# Side-chain changes in a minibinder for a tetratricopeptide repeat protein

The target is a tetratricopeptide repeat-containing protein from Nitrosomonas aestuarii.

Target sequence: MKQLRGEFPDGLLDQAIEALQQGETDQADSLFQQIENEGEGHIKRVAEAAFQRGKIAQDAIRYTDALEHYENAVRLQPYNTLHLNEAGLLHHTLANYKKAIAYFELVLATLEKFLGKDHPNTRTVQTNLDAAQTALSQSQRD

Starting binder sequence: MKSIEEKILEALSEKDGIESLVDLLASVKDGKDRKRILEVVKDIANKGESKREFRKEAKKVLKKKK

The two are predicted to dock like this:
Amino acid sequence: MKQLRGEFPDGLLDQAIEALQQGETDQADSLFQQIENEGEGHIKRVAEAAFQRGKIAQDAIRYTDALEHYENAVRLQPYNTLHLNEAGLLHHTLANYKKAIAYFELVLATLEKFLGKDHPNTRTVQTNLDAAQTALSQSQRD
Amino acid sequence: MKSIEEKILEALSEKDGIESLVDLLASVKDGKDRKRILEVVKDIANKGESKREFRKEAKKVLKKKK
Repeated sequence: MKQLRGEFPDGLLDQAIEALQQGETDQADSLFQQIENEGEGHIKRVAEAAFQRGKIAQDAIRYTDALEHYENAVRLQPYNTLHLNEAGLLHHTLANYKKAIAYFELVLATLEKFLGKDHPNTRTVQTNLDAAQTALSQSQRD
Repeated sequence: MKSIEEKILEALSEKDGIESLVDLLASVKDGKDRKRILEVVKDIANKGESKREFRKEAKKVLKKKK
């Protein structure tokens, strides 16, 4: 088993634990907060990479791969409405209309809360939802 | 038969909680059940937090019904 020593944030964790053992509670708390902040930044970068890999695969018309990458981004940042919207659009392209609707409904609920119903982004997602609902209805008639 | 509340909590307990919630929402036909799922999302989306906090807040919202 080969673990890379010094890989972030192991050294900082050791320092935080040592400070705690020495009763330096304020220093330990500050070091633990630093670890949390760097971890959040790392997760954000990994999520952005997954999203961009989704776009690359989508541009190459590898839609199944693209969807997997977008859903990885969703897993890492579950409330990122851009990631959720792109997953929904790709499901619509793949004729997975019920899933597309579900994704757009989640985005709409989130955007209505944060931005209000009249915000352009909220209206755009409402349009996407309406289109997916229409497509589902037409697929069931035909 | 599991209640919609039990299904929501099960979905959010999954490793891929949001994807599981999407799958649940995509599978549910009942308008009341769909509205219940979306209410939970609206109430906890404001937290902008980890999967763990998302699940914790959902449990709070579902308990308020009672």

All structures and binding effects described here are inferred by computation, not measured.

## Helix 2 and the flanking loops

Trial 1. How does the loop change p.Asn46Glu compare with the starting binder, the first reference?

Prediction: The two are about level. Binder Asn46 rests against target Lys113, and glutamate turns that contact into a salt bridge. The charges are complementary, but the cost of displacing water may offset their attraction. The reference stays, as it does whenever a variant fails to beat it.

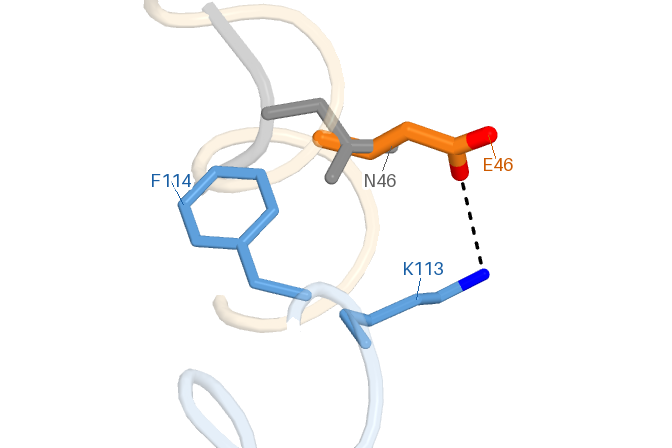
Binder change p.Asn46Glu near target Lys113 and Phe114, with the old side chain gray, the new one orange and target residues blue. Dashes in these pictures mark polar contacts in a single prediction; the text goes by what most predictions agree on, which may be fewer bonds.

Trial 2. What does p.Leu25Pro + p.Ile44Phe do in helices 2 and 3?

Prediction: The pair underperforms in silico. Binder Leu25 lies against target Ala102 and Leu106, while binder Ile44 grazes target Tyr79. The variant cannot be placed reliably, so its contacts are unknown. Proline could disrupt both helix and hydrophobic packing, though the bulkier phenylalanine may contribute.

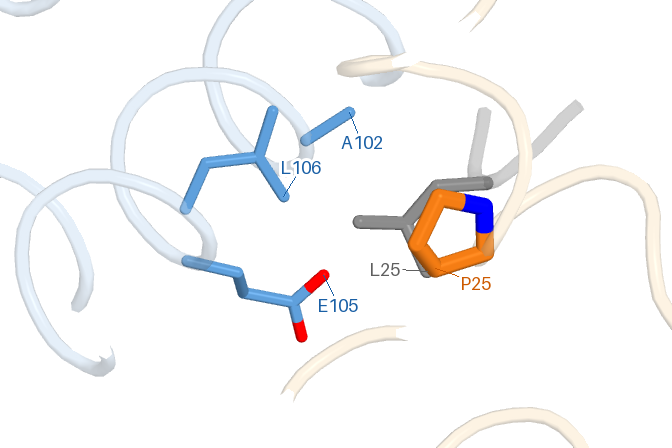
Binder change p.Leu25Pro, overlaid on the earlier design's pose, with target Ala102, Glu105 and Leu106.

Trial 3. How does p.Leu25Val + p.Lys51Arg fare?

Prediction: It comes out behind, with no dependable model of the complex. Valine is shorter and less suited to helices than leucine, so it may cover target Ala102 and Leu106 poorly. Binder Lys51, in helix 4, only brushes target Arg75, but its replacement cannot be ruled out as a cause.

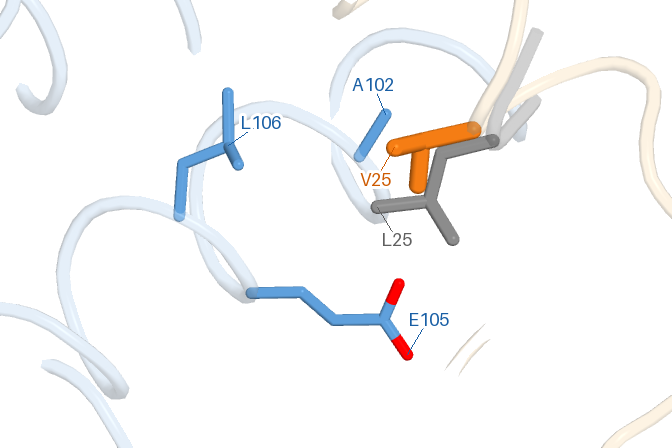
Binder change p.Leu25Val beside target Ala102, Glu105 and Leu106.

Trial 4. What follows from p.Ile18Met in helix 2?

Prediction: This change is predicted to improve binding. Binder Ile18 contacts target Val74, Pro78 and Leu106; methionine keeps Val74 and Pro78 and exchanges Leu106 for Tyr79. Binder Leu38 meanwhile picks up target Leu106. A flexible, unbranched side chain plausibly fits this hydrophobic patch better. The variant becomes the reference.

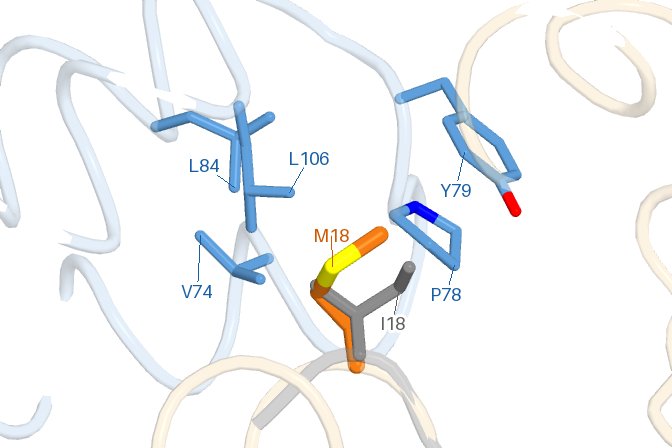
Binder change p.Ile18Met among target Val74, Pro78, Tyr79, Leu84 and Leu106.

Trial 5. What is the effect of p.Asp16Leu, in the loop before helix 2?

Prediction: The predicted effect is negative. Binder Asp16 sits against target Arg75 and forms a salt bridge with it, whereas the variant has no trustworthy placement. Leucine's side chain offers neither charge nor hydrogen bonding, probably making it a poor neighbor for this arginine.

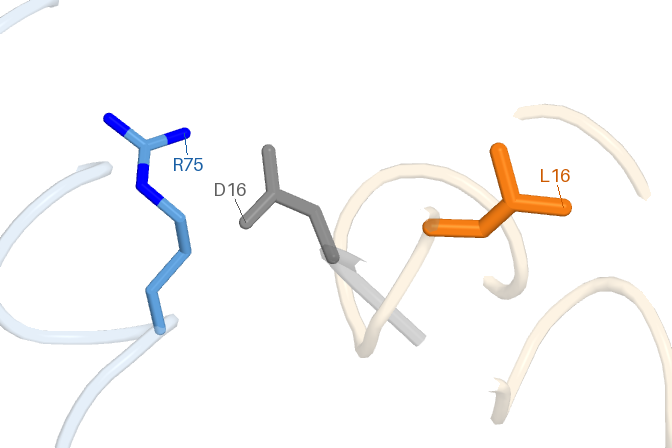
Binder change p.Asp16Leu next to target Arg75.

Trial 6. Does shortening an acidic side chain with p.Glu19Asp matter?

Prediction: The variant is inferior by the score. Binder Glu19, in helix 2, lies near the similarly charged target Glu71. Aspartate retains that charge with less reach and a lower helix propensity, either of which might hurt. The new arrangement is too uncertain to show which.

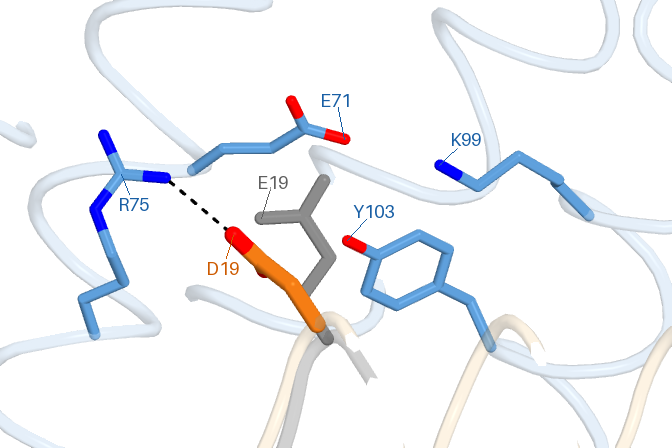
Binder change p.Glu19Asp with target Glu71, Arg75, Lys99 and Tyr103.

Trial 7. What happens when two side chains grow in p.Asp16Glu + p.Val22Ile?

Prediction: Together they are predicted to impair binding. Binder Glu16 preserves the salt bridge to target Arg75. In helix 2, Ile22 keeps valine's contact with target Tyr103 and adds target Leu106, but binder Met18 loses target Val74. Extra bulk may shift the helix, gaining one contact at another's expense.

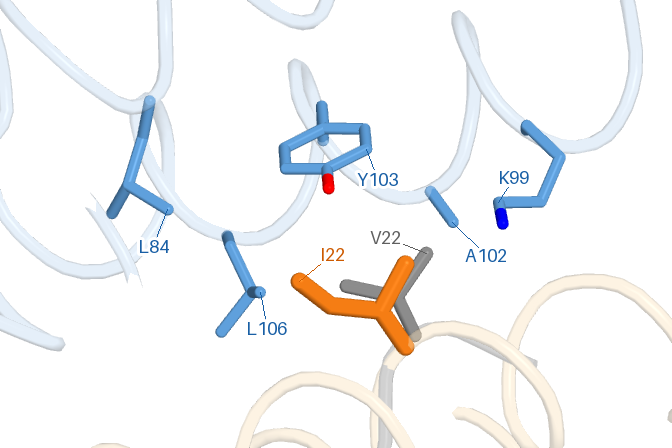
Binder change p.Val22Ile facing target Leu84, Lys99, Ala102, Tyr103 and Leu106.

Trial 8. Where does p.Glu19Gln + p.Phe54Ile stand against the reference?

Prediction: It is roughly tied and is not kept. Binder Gln19 removes the like-charge pairing, settles against target Glu71 and hydrogen-bonds to target Tyr103. In helix 4, Ile54 skims target Tyr79, where Phe54 has no consistent partner. The two changes may cancel, or both may matter little.

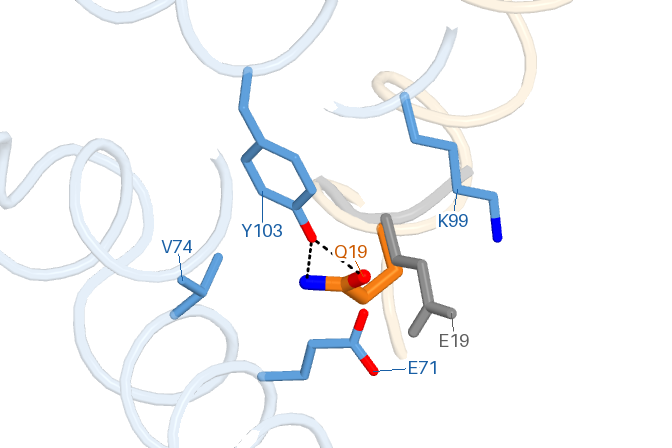
Binder change p.Glu19Gln with target Glu71, Val74, Lys99 and Tyr103.

## Across the face of helices 2, 3 and 4

Trial 9. What results from p.Asp16Asn + p.Ile44Ala?

Prediction: The pair outperforms the reference in silico and is carried forward. Binder Asn16 stays against target Arg75 without the salt bridge, and Ala44 gives up isoleucine's faint contact with target Tyr79. Target Lys113 gains a contact with binder Lys42 and backbone hydrogen bonds with binder Asp43 and Ala45. Helix 3 may be seated better, though neither change can be credited alone.

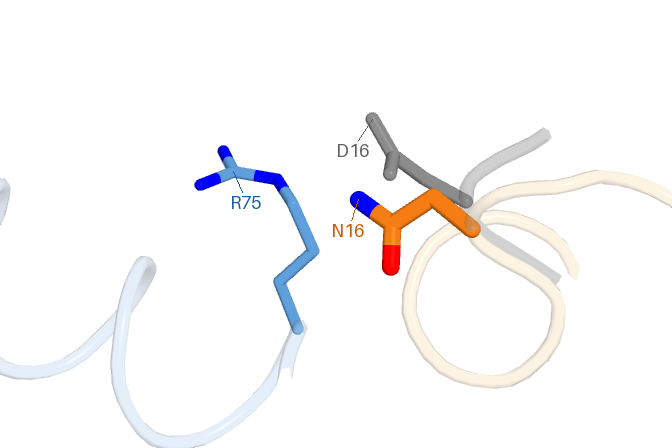
Binder change p.Asp16Asn beside target Arg75.

Trial 10. How does the design respond to p.Ala26Arg + p.Glu49Ile?

Prediction: It comes out far behind. Binder Ala26, in helix 2, nestles against target Lys98 and Lys99, and binder loop residue Glu49 contacts target Tyr79. No reliable complex emerges for the variant. Arginine would bring bulk and positive charge to the lysines, a likely problem, although the loop change may also cost something.

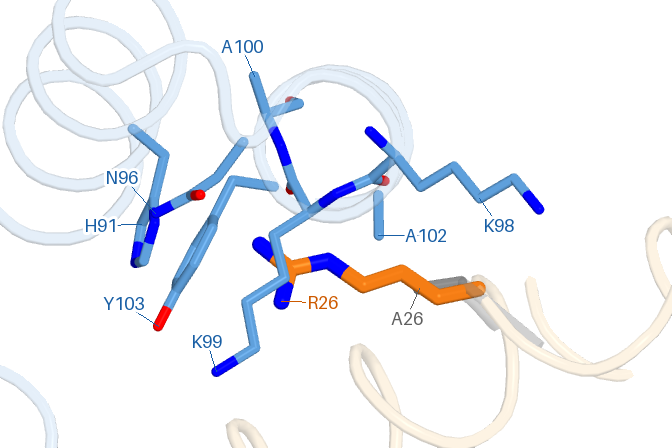
Binder change p.Ala26Arg, overlaid on the earlier design's pose, with target residues including Lys98, Lys99 and Ala102.

Trial 11. What does p.Lys42Arg + p.Lys51Pro do in helices 3 and 4?

Prediction: The predicted effect is positive, and both changes join the reference. Like lysine, binder Arg42 contacts target Ala109 and Lys113, with a backbone hydrogen bond to the latter. Binder Pro51 lightly touches target Arg75, Leu76 and Pro78, where Lys51 brushes only Pro78. Binder Asp43 and Ala45 lose their hydrogen bonds with target Lys113, so the contacts do not clearly explain the gain. Proline may steady the start of helix 4.

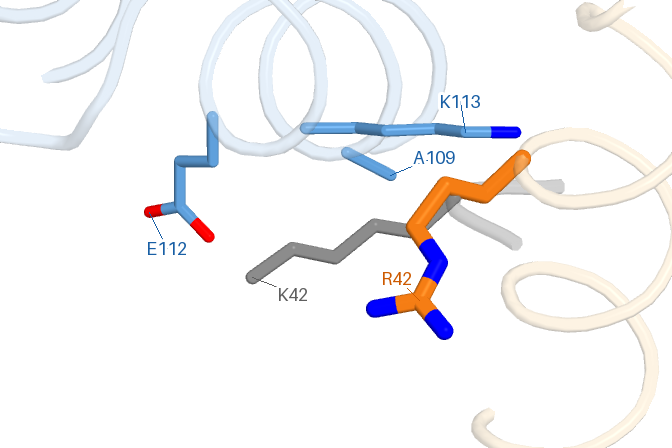
Binder change p.Lys42Arg near target Ala109, Glu112 and Lys113.

Trial 12. How does p.Leu9Asn + p.Val22Ala compare?

Prediction: It is superior by the score and becomes the reference. Binder position 9, in helix 1, has no lasting target contact before or after. Binder Ala22 retains target Tyr103 and adds target Lys99. Binder Met18 gains target Leu106 and binder Pro51 settles onto target Leu76, while binder Glu19 loses a hydrogen bond to target Tyr103. The smaller alanine may allow a closer fit, but it is not tested alone.

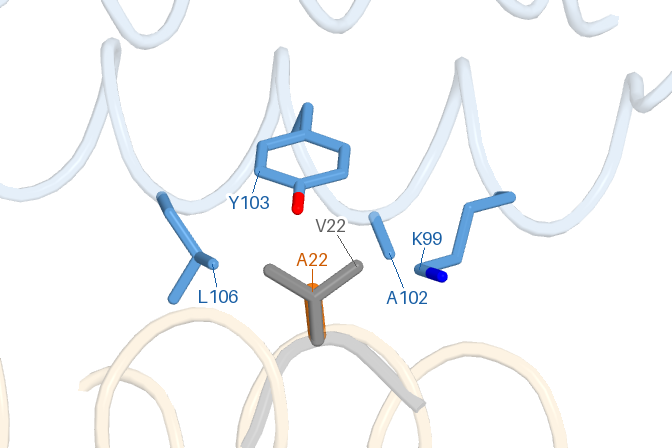
Binder change p.Val22Ala facing target Lys99, Ala102, Tyr103 and Leu106.

Trial 13. What comes of p.Glu19Ala + p.Phe54Leu?

Prediction: The combination underperforms in silico. Binder Glu19 contacts target Glu71 despite their like charges; alanine leaves that partner and only grazes target Val74 and Tyr103. Binder Leu54 keeps the contacts that phenylalanine now makes with target Pro78 and Tyr79, but binder Leu38 loses target Leu106. Reduced packing may outweigh any relief from repulsion.

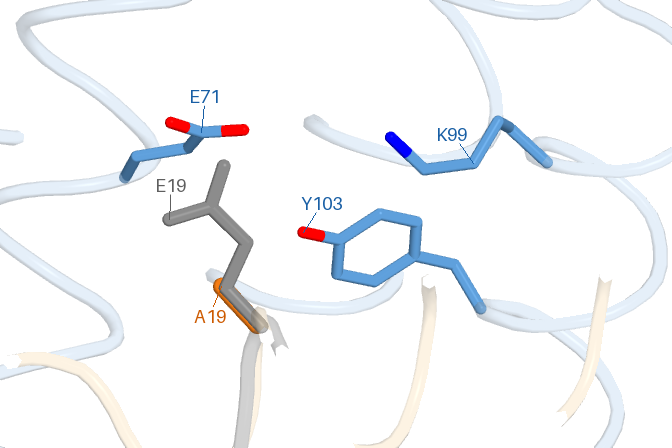
Binder change p.Glu19Ala with target Glu71, Lys99 and Tyr103.

## Helix 3 and its surroundings

Trial 14. What is the outcome of p.Val41Leu + p.Ala44Pro, both in helix 3?

Prediction: The pair is predicted to impair binding severely. Binder Val41 sits against target Tyr79 and Leu106 and makes a backbone hydrogen bond to that tyrosine, which binder Ala44 just reaches. The variant's placement is unresolved. Proline could distort the helix, and leucine could crowd a snug site.

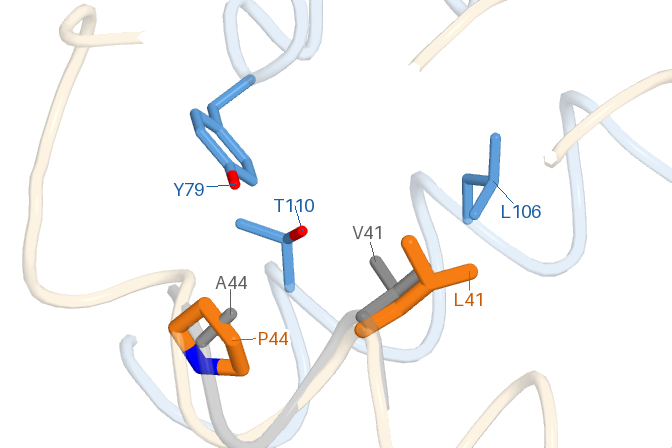
Binder changes p.Val41Leu + p.Ala44Pro near target Tyr79, Leu106 and Thr110.

Trial 15. Does p.Ser3Thr + p.Asp43Glu make a difference?

Prediction: It comes out behind the reference. Binder position 3, in a loop, has no regular target partner with either residue, and position 43 only skims target Lys113 either way. Binder Pro51 even gains a contact with target Pro78. The contacts leave this result unexplained.

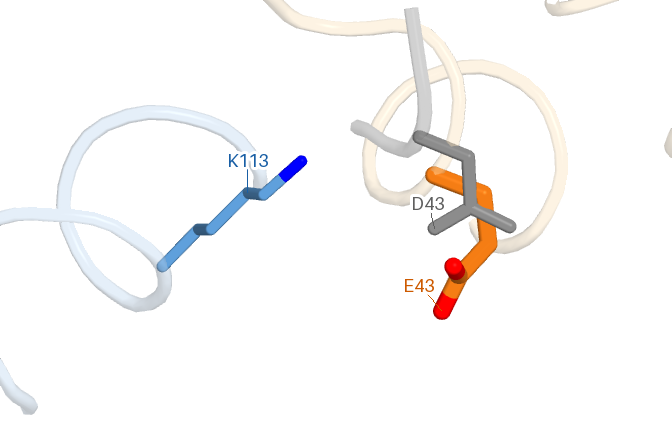
Binder change p.Asp43Glu beside target Lys113.

Trial 16. How does p.Glu19Asp + p.Arg34Phe perform?

Prediction: It is far inferior by the score, and its bound arrangement is uncertain. In the reference, binder Glu19 contacts target Glu71, and binder Arg34, in helix 3, forms a salt bridge with target Glu105 that phenylalanine cannot make. Losing it probably hurts, but p.Glu19Asp is unfavorable alone in trial 6 and may share responsibility.

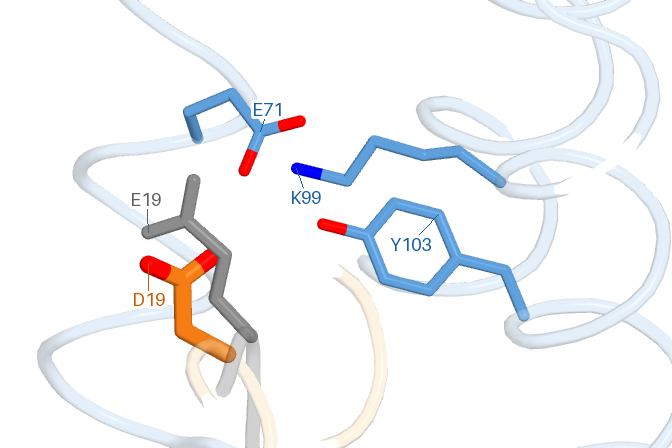
Binder change p.Glu19Asp near target Glu71, Lys99 and Tyr103.

Trial 17. What does p.Gly48Trp + p.Glu49Val do in the loop after helix 3?

Prediction: The predicted effect is strongly negative. Binder position 48 trades a faint contact with target Tyr79 for one with target Gln77. Binder Val49 lies against target Tyr79, replacing glutamate's light contacts with target Leu76, Gln77 and Pro78. These shifts hardly explain so large a drop; the loop may need glycine's flexibility or tolerate exposed hydrophobic groups poorly.

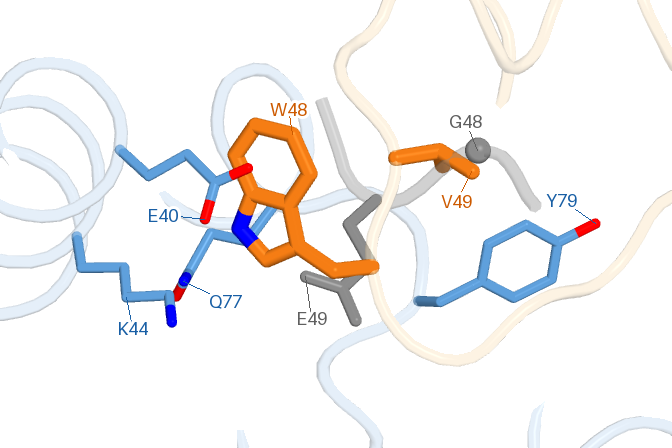
Binder changes p.Gly48Trp + p.Glu49Val with target Glu40, Lys44, Gln77 and Tyr79.

## The interface as a whole

The best design comes from trial 12 and carries p.Leu9Asn + p.Asp16Asn + p.Ile18Met + p.Val22Ala + p.Lys42Arg + p.Ile44Ala + p.Lys51Pro. It far outperforms the start in silico, with a confidently modelled interface.

Final binder sequence: MKSIEEKINEALSEKNGMESLADLLASVKDGKDRKRILEVVRDAANKGESPREFRKEAKKVLKKKK

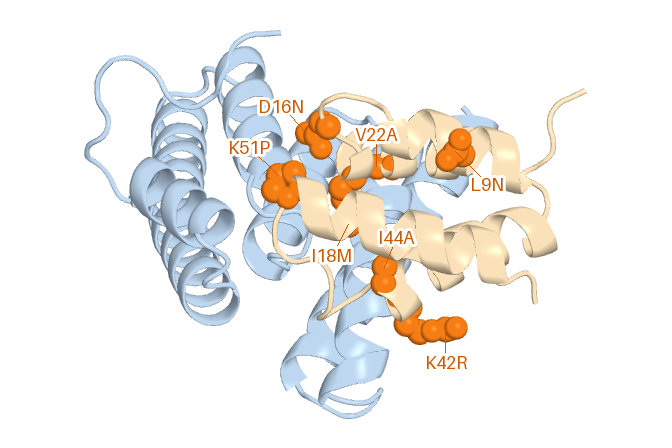
The whole final complex, with the target pale blue, the binder pale orange and side chains that differ from the start as orange spheres.

The predictions favor a hydrophobic center, with binder Met18, Leu25, Leu38 and Val41 around target Leu106, and binder Met18, Val41, Ala45 and Phe54 around target Tyr79. Only methionine at 18 shows its benefit in isolation; the other retained changes arrive in pairs. With that caution, the preferred binder has small side chains at 22, 26 and 44, a short polar one at 16, glutamate or possibly glutamine at 19, arginine at 42 and proline at 51. At the rim, it keeps salt bridges from binder Asp23 to target Lys99 and from binder Arg34 to target Glu105.

The predictions disfavor leucine at binder position 16 and aspartate at 19. Paired changes also argue against proline within helices 2 and 3, a shorter side chain at 25, extra bulk at 22 or 41, a large positive residue at 26, the loss of Arg34 and hydrophobic replacements at 48 and 49.